# A minibinder at the surface of a MoaD/ThiS protein

The target was a bacterial protein of the MoaD/ThiS family, a group of small sulfur carriers with a ubiquitin-like fold.

Target sequence: MATIRIPTPLRPYTNGRSDLTVSGGTIGQVLDNLVQQYPALRAHIFNENGELRPFVNLFIGEDNINDLQGTHTPVKEEDRILLIPSIAGG

Starting binder, 87 residues: PSVKEIIREALYEIKSKVKVESKESGEEDLETFRKIKSKYYDKMKKLGMSDKNLSLFNFHMDTLDDILEIAIAEGLNFEKFVDAMLQ

The target site centered on nonpolar strand residues, F59 and L82 through P85, and extended to P7, P9, L10 and the C-terminal tail around I87. R5, R11, R80 and E62 supplied charges. The binder met this surface with helices 1, 3 and 4. All structures and binding effects were computed in silico, and none was measured.

## Helices 3 and 4 across the strands

The first trial made A73E in binder helix 3, where alanine had no steady target contact. Computed binding was essentially unchanged. The glutamate found no lasting partner either, and the starting design remained the current lead.

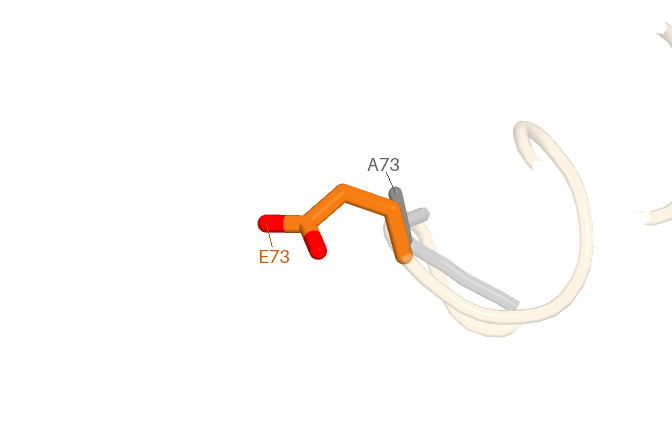
Binder substitution A73E, with no target residue near enough to draw; close-ups show old side chains in gray, new ones in orange and target residues in blue. Here and below, any dashes link polar atoms that lie close in one sampled model; the description keeps to bonds found in a majority of the models.

Trial 2 combined D66Y + I67F + E74Q + L76N. Binder D66 and E74 had formed salt bridges with target R11 and R80, while I67 lay against target I84 and L76 grazed target E62. Computed binding went down sharply, and no reliable pose emerged. Removing two acids while adding two bulky rings may have spoiled both charge pairing and fit.

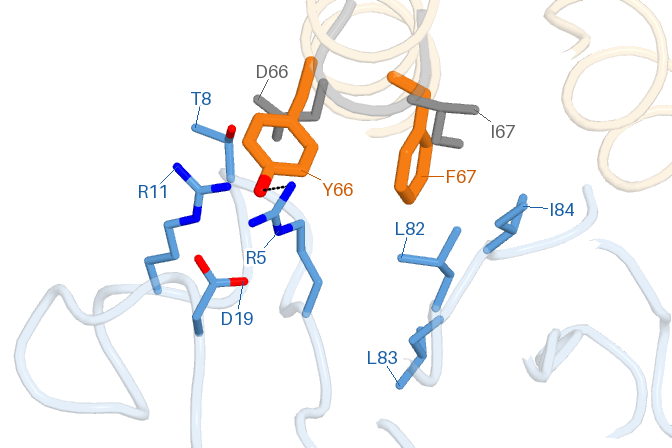
D66Y and I67F near target R5, T8, R11, L82 and I84.

Trial 3 made I70L + K80D + F81Y + A84P. Binder I70 had touched target R5, K80 had paired with target E62, and F81 had covered target F59, L82 and I84. Binder A84 had rested on target N57 and F59, with a backbone hydrogen bond to N57. The set was predicted to diminish binding, and its placement was uncertain. An acid facing an acid and a proline within a helix were both plausible liabilities.

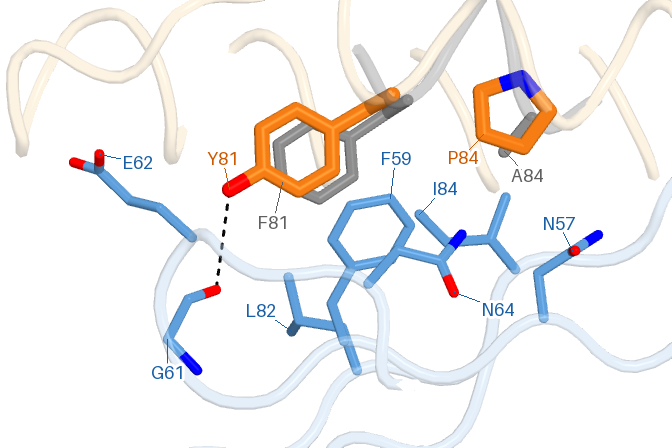
F81Y and A84P near target N57, F59, L82 and I84.

Trial 4 made A84L alone, enlarging the binder alanine that sat against target N57 and F59. It was computed to be strongly unfavorable, with no dependable pose. Helix 4 probably approached the target too closely here to accommodate leucine.

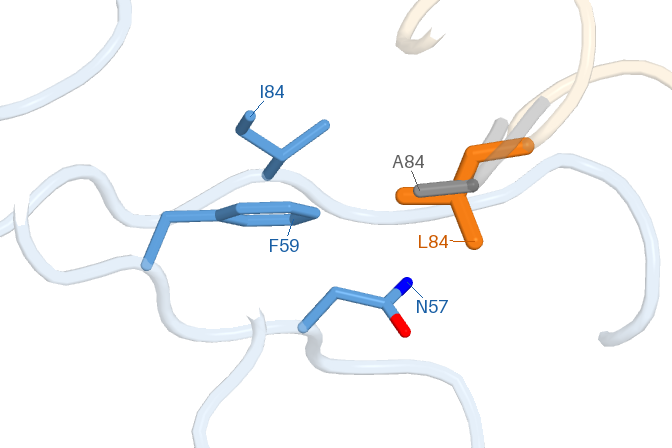
A84L beside target N57, F59 and I84.

Trial 5 made K4R + R8Y + G75E + A84L. Besides the same alanine, it replaced binder K4, which brushed the target's tail, R8, which leaned on target I87, and G75, which skimmed target E62. Computed binding fell steeply, again without a trustworthy pose. A84L had done as much alone, so little could be learned about its companions.

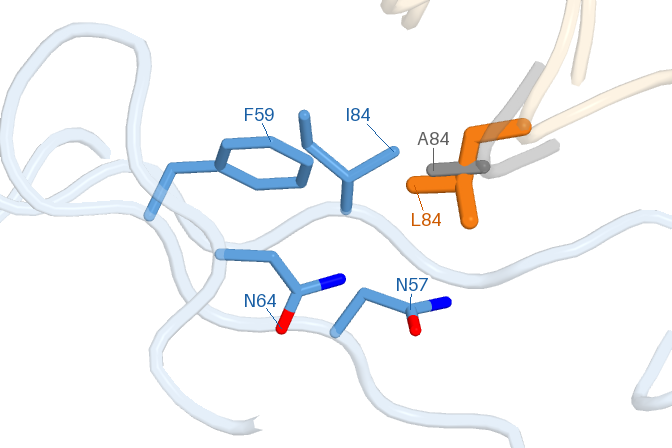
A84L among target N57, F59, N64 and I84.

## The target's C-terminal tail

Trial 6 made H60Y in binder helix 3, where histidine had contacted target I87. It was predicted to boost binding and became the current lead. Tyrosine spread over target P85, S86 and I87 and hydrogen-bonded to the S86 backbone. Binder T63 also reached target P85, and I67 reached target L82. The longer ring with its polar tip seemed to suit a tail offering both nonpolar surface and exposed backbone.

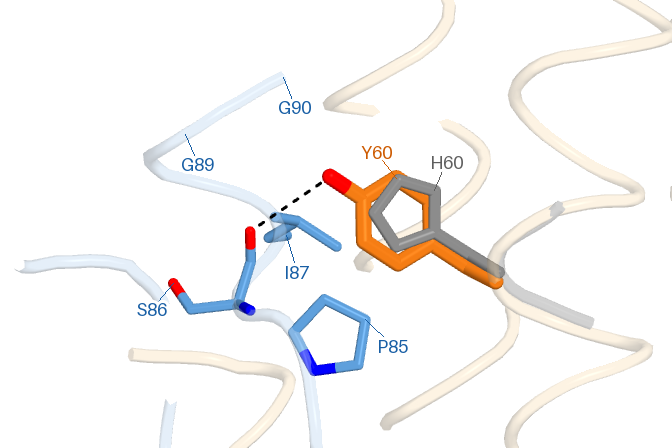
H60Y beside target P85, S86, I87, G89 and G90.

Trial 7 made I7N + Y60F + D66G + L86Y. Binder I7 and, faintly, L86 had touched target I87, while Y60 lay along the tail. Binder D66 by then bridged target R5 and R11 and hydrogen-bonded to T8. These substitutions were expected to reduce affinity greatly, and the binder could not be placed with confidence. Losing the tyrosine hydroxyl, the aspartate's network or the isoleucine's packing could each have contributed.

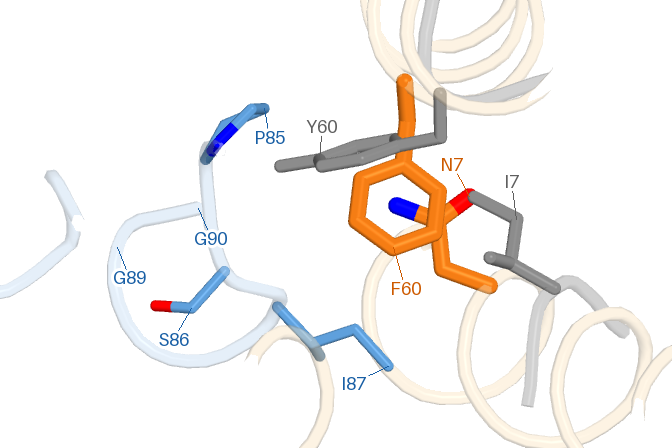
Y60F and I7N near target P85, S86, I87 and G90.

Trial 8 made R8S + I70V + M85L. Binder R8 had lain against target I87, I70 against target R5, and M85 against target I84, with a backbone hydrogen bond to target I87. Computed binding went down markedly. Valine and leucine preserved their predecessors' contacts, but serine scarcely reached I87. Binder A84 also lost target N57, and I67 lost target L82. Thinner coverage of the tail or a shift of helix 4 might have been responsible.

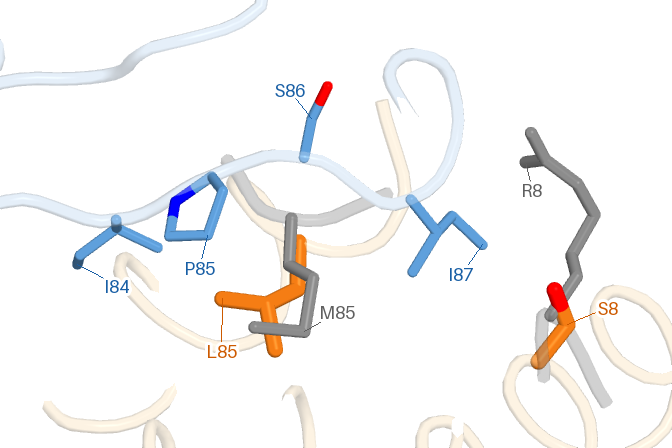
M85L and R8S near target I84, P85, S86 and I87.

## The nonpolar patch and its arginine rim

Trial 9 made F81L, replacing the binder ring that touched target F59, E62, L82 and I84. This was computed to be unfavorable. Leucine retained the three nonpolar partners but not E62. Although a few contacts formed elsewhere, binder D66 lost its bridge to target R5, I67 left target L82, and M85 left target I84. The broad ring probably seated the binder better than a smaller, branched side chain.

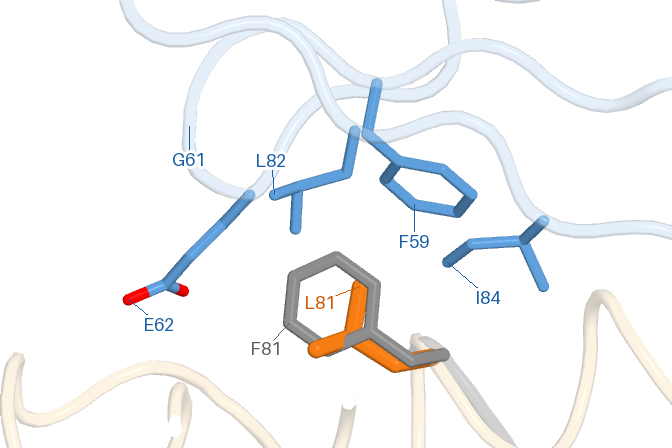
F81L against target F59, E62, L82 and I84.

Trial 10 made I70V + E74D + N77D + Q87N. Binder I70 had touched target R5, E74 had paired with target R80, and the backbones of N77 and Q87 had hydrogen-bonded to target E62 and S86. Predicted binding held about level, and the current lead was retained. The salt bridge and both hydrogen bonds survived. Valine added target L82, while D77 placed like charge near E62, so small effects may have canceled.

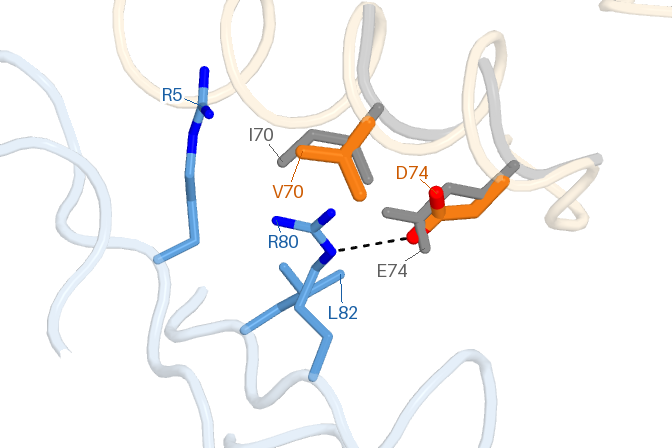
I70V and E74D near target R5, R80 and L82.

Trial 11 made I67A + I70V + A73E. Binder I67 had rested on target L82 and I84, I70 on target R5, and A73 on nothing steadily. The combination was expected to enhance affinity and became the current lead. Alanine only grazed the old partners, valine touched R5 and L82, and glutamate brushed target R80. Binder E69 gained a salt bridge to target R5, while D62 and L76 reached target P9 and G61. Smaller side chains perhaps let helix 3 settle more closely, though I67A was never tested alone.

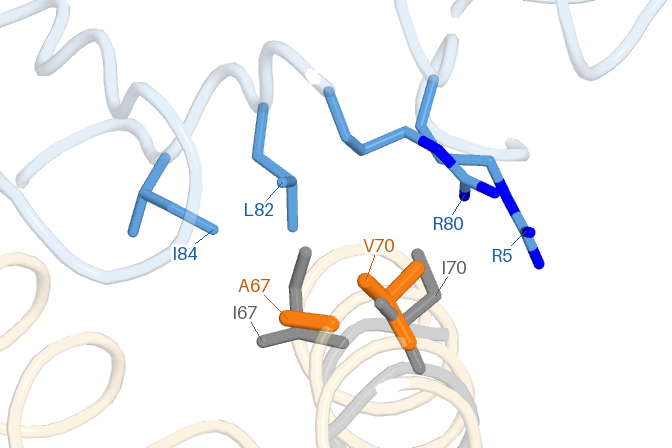
I70V and I67A facing target R5, R80, L82 and I84.

## The target's prolines and the flanking polar contacts

Trial 12 made E5D + T63F + E74D. Binder E5 had no steady partner, T63 touched target P7 and P85, and E74 paired with target R80. Computed binding stayed about the same, and the set was not kept. Phenylalanine added target P9, L10 and L83, and both D74 and binder E73 paired with R80. However, binder Y60 lost target S86 and binder F59 lost target P85, possibly offsetting those gains.

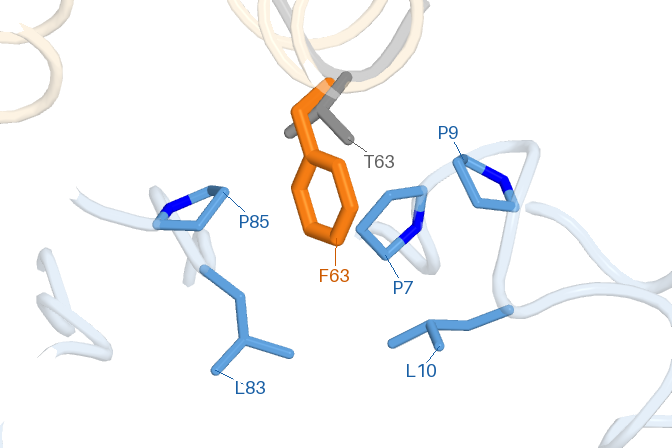
T63F among target P7, P9, L10, L83 and P85.

Trial 13 made D66N + E73D + N77Q + F81I. Binder D66 had engaged target R5, T8 and R11, E73 had grazed target R80, N77 had hydrogen-bonded to target E62, and F81 had covered the nonpolar patch. The set was predicted to diminish binding severely. N66 still hydrogen-bonded to both arginines but could not form salt bridges. D73 had no steady partner, Q77 only skimmed E62, and I81 touched just target F59 and I84. Binder E69 also lost target R5. Weaker charge pairing and reduced packing were both likely causes.

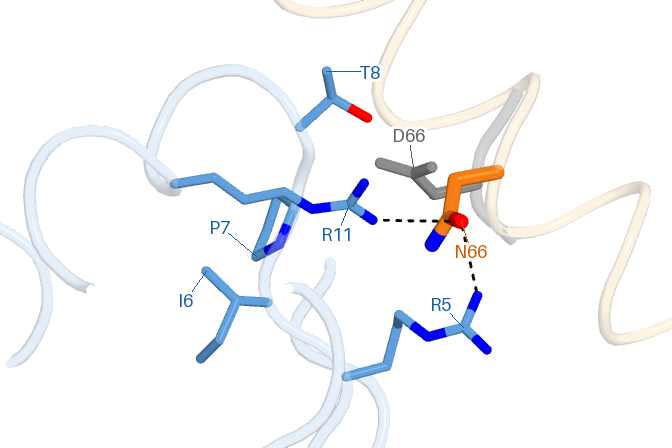
D66N beside target R5, P7, T8 and R11.

Trial 14 made K4H + L76Y + K80I + F81N. Binder K4 had contacted target G90 and the I87 backbone, L76 had touched target G61, K80 had paired with target E62, and F81 lay on the patch. Computed binding dropped far below that of the current lead, with no credible pose. A polar amide on nonpolar surface and the removal of E62's charge partner offered possible explanations.

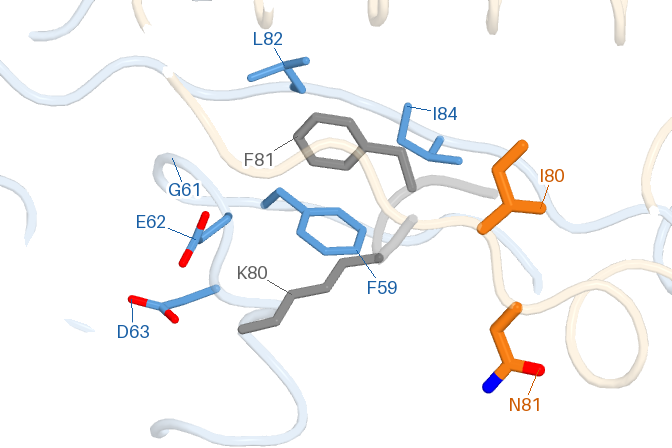
F81N and K80I, laid onto the earlier design's pose, near target F59, E62, L82 and I84.

Trial 15 made S16A + F59Y + T63F + G75Q. Binder S16 and G75 lacked steady contacts, while binder F59 touched target P9 and P85, and T63 touched target P7 and P85. Computed binding went up, making this the current lead. F63 contacted target P7, P9, L10, L83 and P85, and binder E73 paired with target R80. Y59 kept only P9, A16 and Q75 stayed clear of the target, and binder Y60 lost target S86. These shifts resembled those of trial 12, so the contacts did not explain the different outcome, and T63F could not take sole credit.

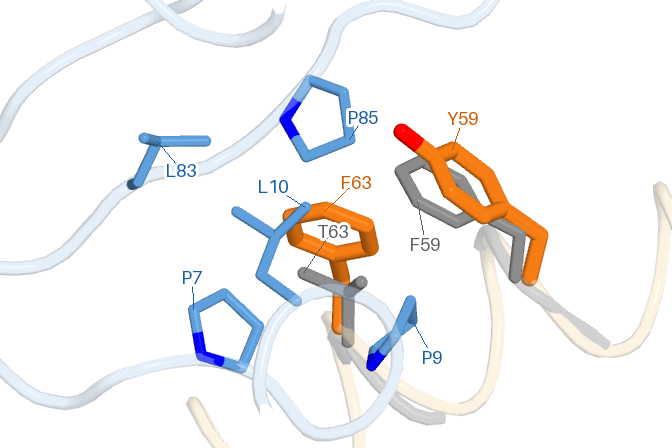
T63F and F59Y near target P7, P9, L10, L83 and P85.

Trial 16 made E28K + F63V + N77D + Q87N. Binder E28 had no steady partner, F63 filled the hollow among the target prolines, and N77 and Q87 made backbone hydrogen bonds to target E62 and S86. The set was expected to reduce affinity. Both bonds persisted and K28 stayed clear, but valine no longer reached target L10 or L83. Since N77D and Q87N had belonged to a neutral set earlier, losing the ring was the likeliest cause.

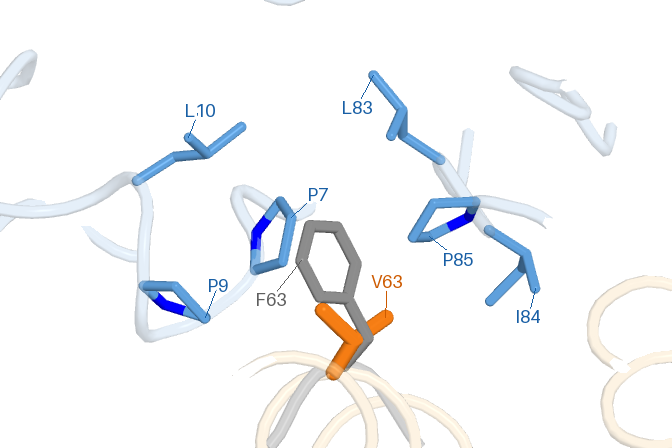
F63V among target P7, P9, L10, L83 and P85.

Trial 17 made Y60R + E73A + K80R + Q87T. Binder Y60 had covered target P85 and I87 and hydrogen-bonded to the G90 backbone. Binder E73 and K80 had paired with target R80 and E62, and Q87 had bonded to target S86. The combination was computed to be unfavorable. R60 made several hydrogen bonds to the tail's backbone but no longer packed against P85. The new binder arginine at 80 paired with target D63, A73 lost its partner, and T87 made only glancing contacts. The added hydrogen bonds apparently did not offset these losses.

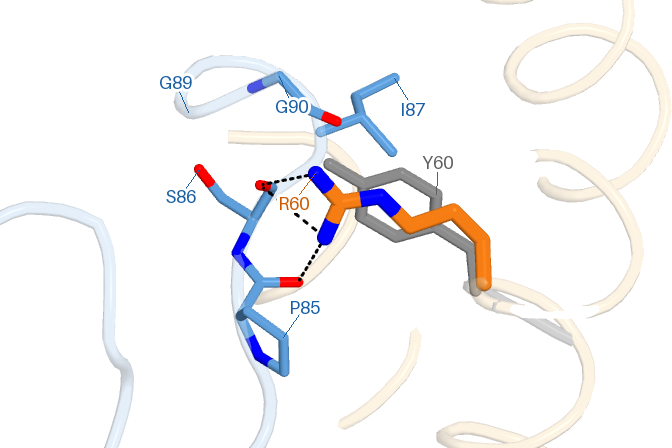
Y60R along target P85, S86, I87, G89 and G90.

## The interface as a whole

The best design came from trial 15 and carried S16A + F59Y + H60Y + T63F + I67A + I70V + A73E + G75Q. Its predicted binding was far better than that of the starting design, and its interface was modelled with confidence.

Final binder: PSVKEIIREALYEIKAKVKVESKESGEEDLETFRKIKSKYYDKMKKLGMSDKNLSLFNYYMDFLDDALEVAIEEQLNFEKFVDAMLQ

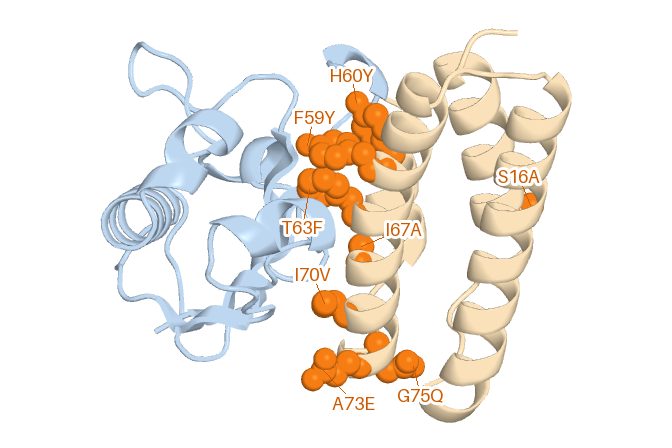
The final complex, with the target in pale blue, the binder in pale orange and side chains differing from the start as orange spheres.

The predictions favored aromatic rings at three binder positions: tyrosine at 60 along the target's tail, phenylalanine at 81 on target F59, L82 and I84, and, less conclusively, phenylalanine at 63 among the target prolines. They favored alanine at binder position 84 and, in combination, small residues at 67 and 70. Binder I7, R8 and M85 completed the contacts with the tail.

Around this core, the favored design matched the target's charges. Binder D66 faced target R5 and R11, E69 faced R5, E73 and E74 faced target R80, and binder K80 faced target E62. The clearest substitutions to avoid, on these predictions, were a bulkier residue at binder position 84 and a smaller one at 81. Every variant that removed the charge at 66 or the lysine at 80 also had lower computed binding, though always alongside other substitutions.